# Designing a minibinder against Alba from Nitrososphaerota

A phenylalanine in a surface loop was the most distinctive residue of this site on Alba, a DNA/RNA-binding protein from Nitrososphaerota. Beside it lay a helical surface of leucines and a methionine, mixed with polar and charged side chains. A 63-residue minibinder was varied against this site. All structures and all changes in binding came from computation, not from measurement.

Target sequence: MIPQIIIGKKPLLRYVTACLTTFNSGSNRVVLRARGRRISSCVDVVNMLRKGFLVDITIERISIGTEKISIDNKEKNISYIEIVLRR

Starting binder sequence: MENLSKEELQEVLEEVLTRAVEAGIFPYLKKSKISKVAKLMAEMESKEELIDSIEFLEELLNQ

A model of the two together, with the target as the first chain:
Amino acid sequence: MIPQIIIGKKPLLRYVTACLTTFNSGSNRVVLRARGRRISSCVDVVNMLRKGFLVDITIERISIGTEKISIDNKEKNISYIEIVLRR
Amino acid sequence: MENLSKEELQEVLEEVLTRAVEAGIFPYLKKSKISKVAKLMAEMESKEELIDSIEFLEELLNQ
Repeated sequence: MIPQIIIGKKPLLRYVTACLTTFNSGSNRVVLRARGRRISSCVDVVNMLRKGFLVDITIERISIGTEKISIDNKEKNISYIEIVLRR
Repeated sequence: MENLSKEELQEVLEEVLTRAVEAGIFPYLKKSKISKVAKLMAEMESKEELIDSIEFLEELLNQ
């Protein structure tokens, strides 16, 4: 199973650091996942990594789509992204 | 930090990033890249988000 990091409202640097910790723990891969407005944040984390924090990483896969979520018994569609990073 | 301009926050971020790199927190971040990374972060984040990032770095430095 590939370790997963869910991108939320925290400072982007926390997610950058989580990626670094995951790679330093011996994993060769990490999956970044984000929904809706957090999708741009997910891309920002990858860009921060590649610009300085871990320049050698590879984007192995990018997956996008829509998923249904339920809020107050109403279904809503929300966009998502998954980015698989490999060191 | 709440009354600092975004440019002033970027300067603070550069200083704290330098301290973090010197402390070994980011082993692959070269000192020559710190200004570029700080500028990128300032372009990507609001003032509030930059403040949160600086505070997070200070937390890491206090471990």

In the starting model, binder residues L17, F26, L29 and V37 surrounded that phenylalanine, target F53. The binder's second helix lay across target L13, D44, M48 and K51, and its third helix met target P11, L13, R14 and T17.

Each variant was made from, and compared with, the best design up to that point, called the reference. Target residues are marked as such below, and all others belong to the binder.

## 1. F26Y and L29W

With the loop replacements F26Y and L29W, predicted binding deteriorated versus the reference. F26 had rested on target L20 and F53; the tyrosine kept the leucine contact and hydrogen-bonded to target T17, but left the phenylalanine. W29 still touched target F53 but lost target G52. Elsewhere, S53 gained target L13, while L17 and Y28 parted from target F53 and L54, respectively.

The bulky tryptophan may have disturbed the fit around the target loop, although the two effects were not separated. Neither replacement was kept.

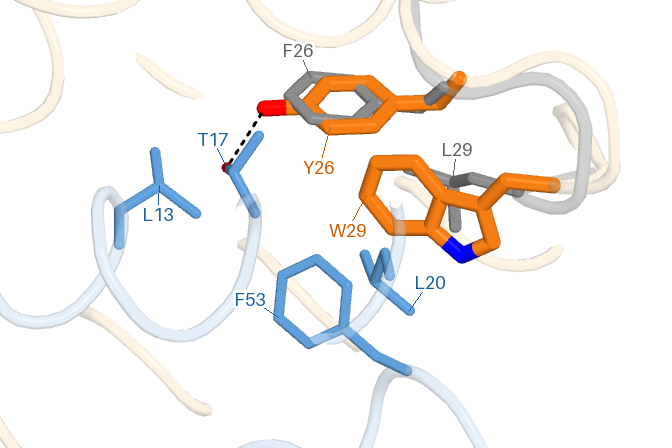
F26Y and L29W near target L13, T17, L20 and F53, with the old binder laid onto the new pose (old side chains gray, new ones orange, target residues blue). Dashes in these pictures mark polar contacts in a single prediction; a bond that most other predictions lack is treated as absent in the text.

## 2. D52E

As a variant of the reference, D52E was predicted to be a stronger binder. This third-helix position lay against target P11 both before and after, and L40 picked up a contact with target M48. Glutamate's extra methylene may have let it sit more comfortably on the proline, though the contacts offered little explanation. D52E was carried forward.

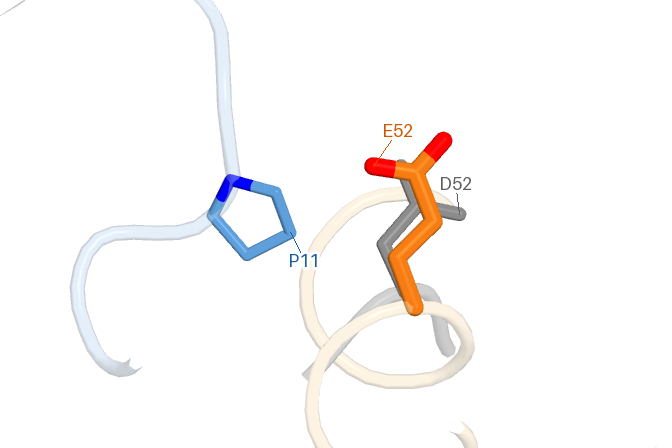
D52E beside target P11.

## 3. M41F

With M41F, predicted binding went down sharply. From the second helix, M41 had reached target L13 and M48. Phenylalanine touched both and added target L12 and F53, but its neighbors rearranged: L17 lost target F53, L29 lost target G52, and V37 lost target K51. A rigid ring probably fitted poorly where a flexible methionine had adapted to the surface. M41 stayed.

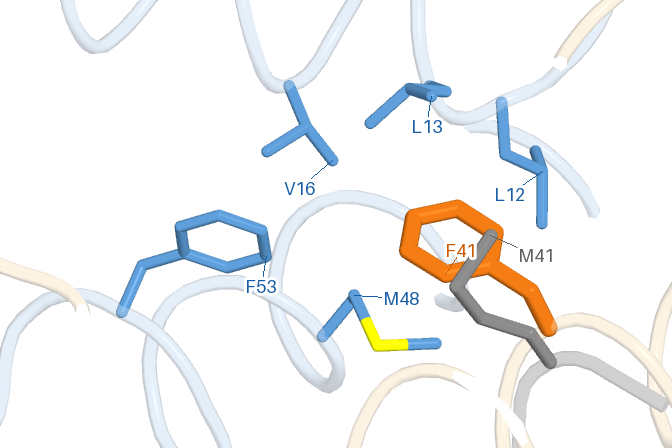
M41F among target L12, L13, V16, M48 and F53.

## 4. L40M

Bearing L40M, the binder was predicted to bind with essentially unchanged strength. The second-helix leucine had contacted target M48 and K51. Methionine preserved both contacts and extended to target N47, while Y28 stopped packing against target R87. The position appeared to accept either of these similarly sized hydrophobic side chains, and the reference kept leucine.

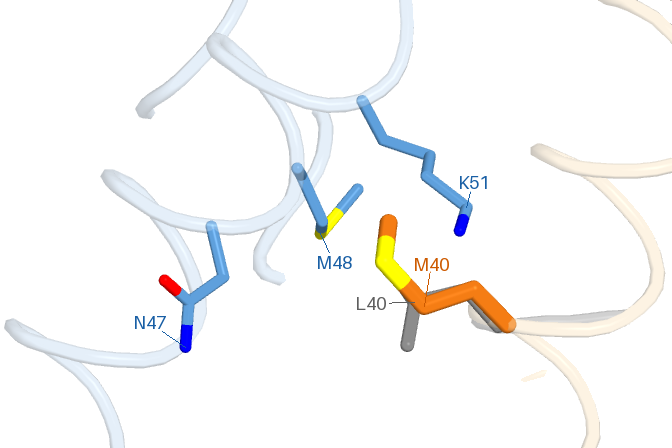
L40M beside target N47, M48 and K51.

## 5. L29I and V37A

With L29I and V37A, predicted binding deteriorated greatly versus the reference. In the loop, I29 retained target F53 but not G52. In the second helix, valine had touched target K51 and F53, whereas alanine reached only target G52. L17 and F26 also came away from target F53.

Thinning the hydrophobic cover of that ring was a likely cause, though neither replacement was tested alone. Both were dropped.

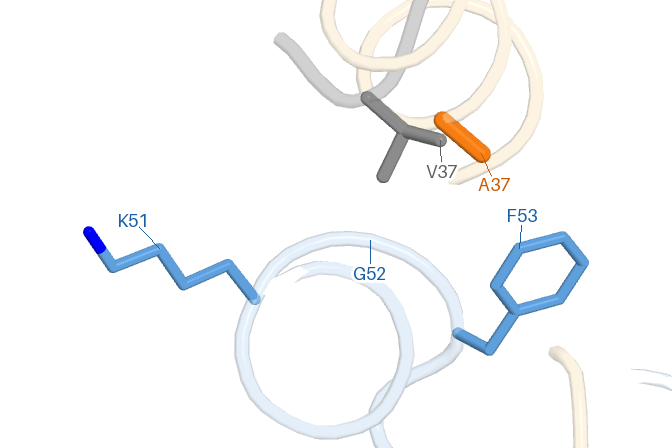
V37A near target K51, G52 and F53.

## 6. Y28A and E45D

The variant combining Y28A and E45D was a weaker binder than the reference in the prediction. Both replacements shortened loop side chains. Y28 had leaned on target L54 and R87 and hydrogen-bonded to the arginine, while alanine only grazed the surface. E45 had touched target L12 and hydrogen-bonded to its backbone, which aspartate seemed too short to do. The salt bridge from E59 to target R14 also disappeared.

Either shortening could have been responsible, and neither was retained.

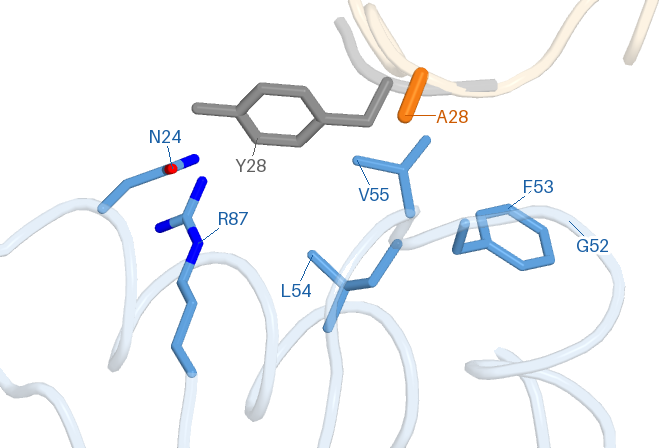
Y28A near target F53, L54, V55 and R87.

## 7. Y28P and M44K

When Y28P and M44K were introduced, computed binding went down. Proline gave up the tyrosine's contacts with target L54 and R87 and found no lasting substitute. In the second helix, K44 formed a salt bridge with target D44 but lacked the methionine's contact with target M48. E59 again lost target R14.

The new charge pair apparently did not make up for the combined losses, and the reference stood.

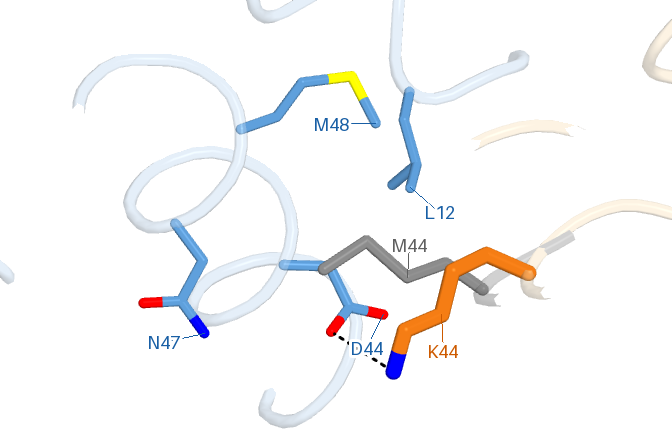
M44K among target L12, D44, N47 and M48.

## 8. F56Y

Carrying F56Y, the binder held the target about as strongly as before in the model. Both rings lay against target L13, R14 and T17 from the third helix. The added hydroxyl made no hydrogen bond to the target, suggesting that the shared aromatic ring did the work. F56 remained.

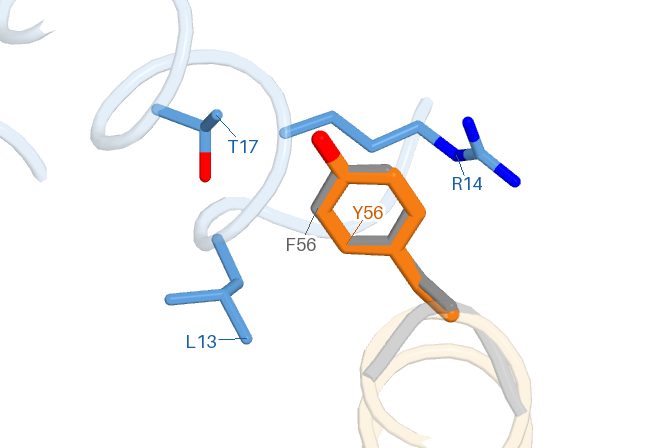
F56Y against target L13, R14 and T17.

## 9. F26Y and K33R

With F26Y and K33R, predicted binding improved over the reference. Y26 packed against target T17 and hydrogen-bonded to it, this time keeping both target L20 and F53. In the second helix, K33 had hardly reached target K51, whereas arginine hydrogen-bonded to the backbone of target K51 and G52.

Arginine's several donor groups suit exposed backbone carbonyls, and tyrosine adds a polar tip without sacrificing the ring. Either or both may have helped, and the contrast with variant 1 showed how much the accompanying replacement mattered. Both entered the reference.

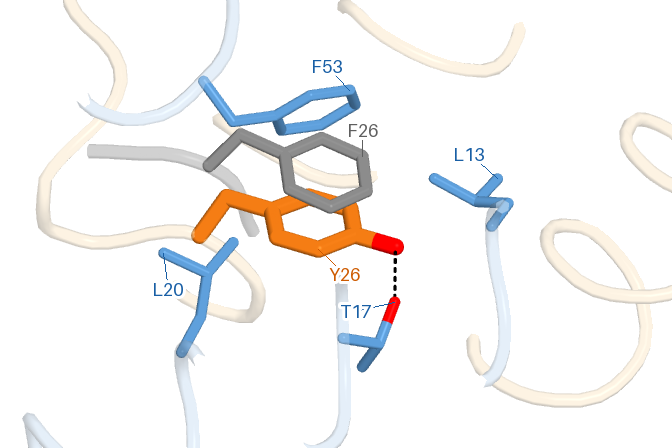
F26Y near target L13, T17, L20 and F53.

## 10. Y26F and M41F

As a variant of the reference, the design with Y26F and M41F was predicted to be a much weaker binder. Removing the hydroxyl at position 26 removed the hydrogen bond to target T17, although the ring's packing survived. F41 again added target L12 while L17 lost target F53, and Y28 slipped off target L54 and R87.

M41F alone had caused a large predicted drop in variant 3, making it the likelier cause. The pair was discarded.

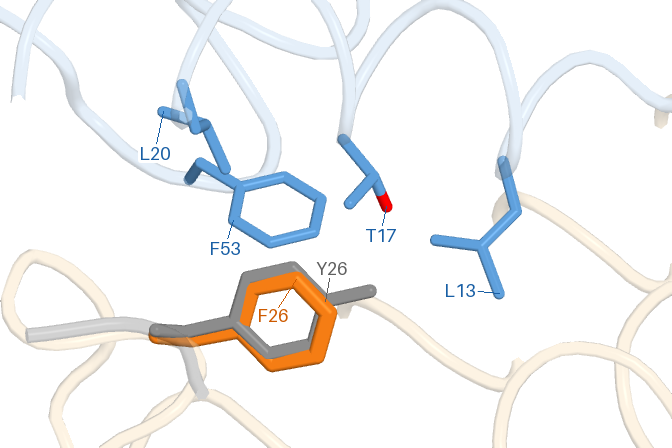
Y26F near target L13, T17, L20 and F53.

## 11. A23K and M44L

With A23K and M44L together, predicted binding went up. Position 23, in the first helix, had no persistent contact with the target as either residue. L44 kept the methionine's contacts with target D44 and M48 and added target L12.

A branched hydrophobic side chain plausibly suited this patch, though an indirect contribution from K23 could not be excluded. Nearby, R33 exchanged its hydrogen bond to target G52 for packing against target G52 and V55. Both replacements were carried forward.

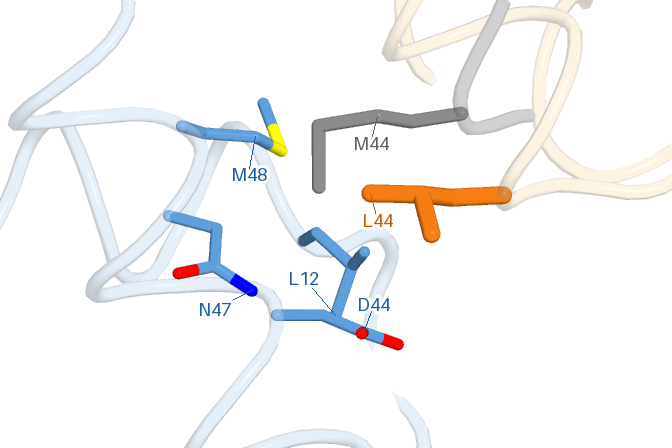
M44L among target L12, D44, N47 and M48.

## 12. Y26L and L40M

Bearing Y26L and L40M, the binder was expected to bind less strongly. L26 only brushed target T17, L20 and F53 and could not supply the tyrosine's hydrogen bond, while neighboring P27 settled onto target L20 and N24. M40 kept target M48 and K51 and traded target N47 for F53.

Because L40M had been neutral in variant 4, the loss of the tyrosine was the more probable cause. Neither replacement was adopted.

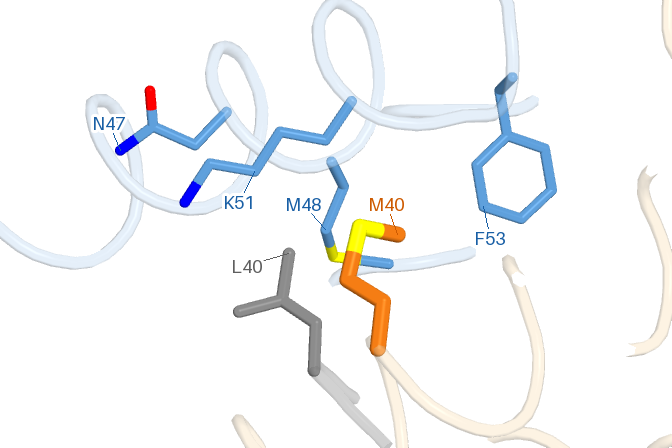
L40M beside target N47, M48, K51 and F53.

## 13. E52L and E59D

With the third-helix replacements E52L and E59D, predicted binding held steady versus the reference. Leucine rested on target P11 as glutamate had, so that contact did not require a charge. The shorter D59 lost the salt bridge to target R14.

Either the bridge contributed little or the leucine offset its loss. The reference was left unchanged.

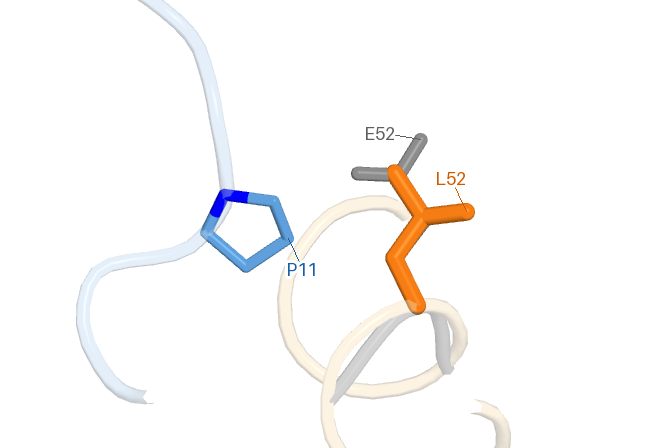
E52L beside target P11.

## 14. Y26L

As a single replacement in the reference, Y26L gave a weaker binder in the prediction. Leucine again made only glancing contact with target T17, L20 and F53, and the hydrogen bond vanished. P27 and Y28 both came to touch target L20, apparently without compensating.

This isolated the effect suspected in variant 12 and suggested that hydrophobicity alone was insufficient here without the ring's reach. Y26 stayed.

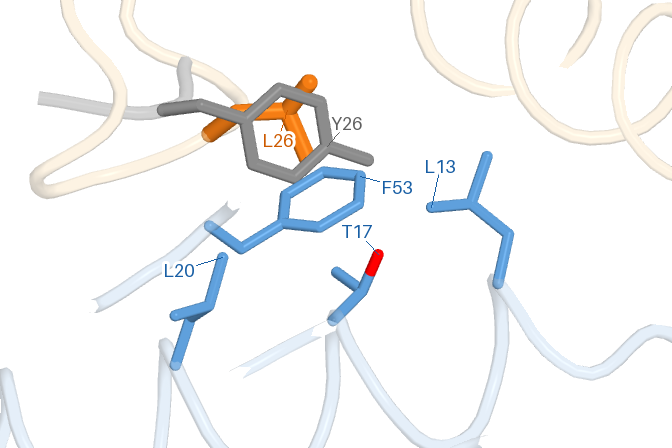
Y26L near target L13, T17, L20 and F53.

## 15. E45Q

With E45Q, modelled binding went down. The loop glutamate had lain against target L12 and hydrogen-bonded to its backbone; glutamine lost both interactions and touched target M48 instead.

A charged carboxylate is generally a stronger acceptor for a backbone NH than a neutral amide is. Since aspartate had also lost this bond in variant 6, both length and charge seemed to matter. E45 was retained.

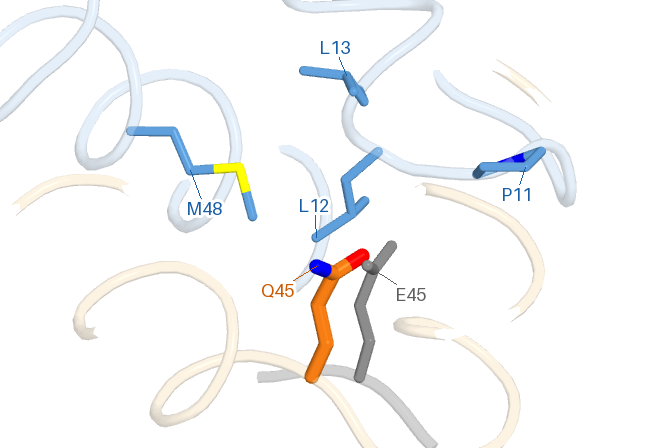
E45Q near target P11, L12, L13 and M48.

## 16. L57F

Bearing L57F, the binder was predicted to bind far less strongly. This third-helix position touched target L13 as either residue, so the larger ring found no new partner. Meanwhile Y26 lost its packing on target T17, R33 on target G52, and K36 on target K51.

The extra bulk may have shifted the binder's helices or their seating on the target, although the contacts did not fully explain so large a drop. L57 remained.

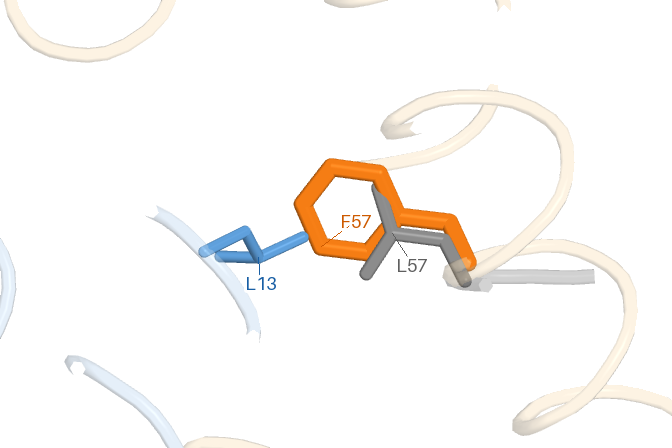
L57F beside target L13.

## 17. Y26R

With Y26R, predicted binding deteriorated severely versus the reference. Arginine still hydrogen-bonded to target T17 but reproduced none of the tyrosine's packing on target T17, L20 and F53. L17 also lost target F53.

The hydrogen bond alone was evidently not enough, and a charge was probably unwelcome on this largely nonpolar patch. The replacement was rejected.

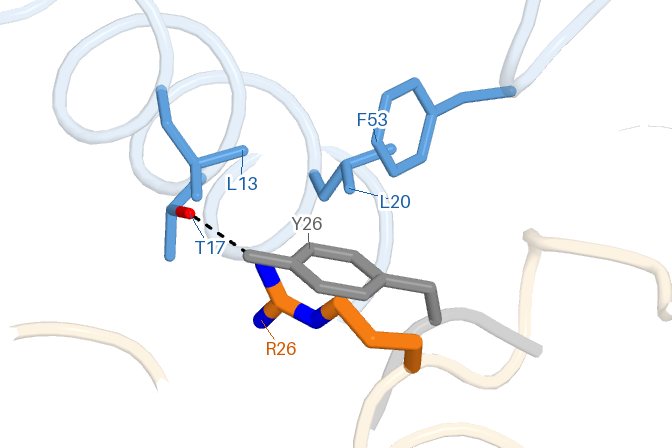
Y26R near target L13, T17, L20 and F53.

## The resulting design

The best design was variant 11, which carried A23K, F26Y, K33R, M44L and D52E. It was predicted to bind far better than the starting binder, and its interface was modelled with confidence.

Final binder sequence: MENLSKEELQEVLEEVLTRAVEKGIYPYLKKSRISKVAKLMAELESKEELIESIEFLEELLNQ

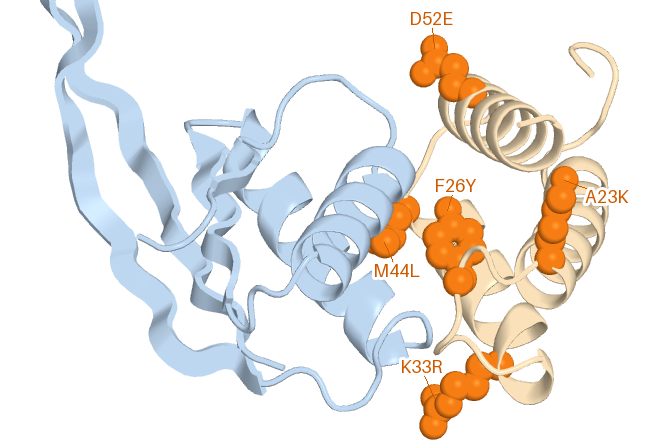
The whole final complex, with the target pale blue, the binder pale orange and the side chains that differ from the start as orange spheres.

## What the predictions favored

The predictions favored a close hydrophobic enclosure of target F53, built from L17, L29, V37 and an aromatic ring at position 26. Tyrosine there also covered target L20 and hydrogen-bonded to target T17, although its advantage over phenylalanine was never isolated. Against target L12, L13 and M48, they favored aliphatic side chains: methionine at 41, leucine at 57, probably leucine at 44, and either leucine or methionine at 40. Position 56 accepted phenylalanine or tyrosine.

Around this core, the favored design used long polar side chains: E45 to the backbone of target L12, R33 to the backbone of target K51, and Y28 to target R87. Of these, only E45 was tested alone. Beside target P11, glutamate was preferred to aspartate at position 52, while the value of the salt bridge to target R14 remained uncertain.

The predictions argued against phenylalanine at 41 or 57, leucine or arginine at 26, and glutamine at 45. Paired replacements also cast doubt on reshaping L29, shrinking V37 or removing the ring at 28. Overall, they favored side chains that fitted their own patch while leaving the enclosure of target F53 intact.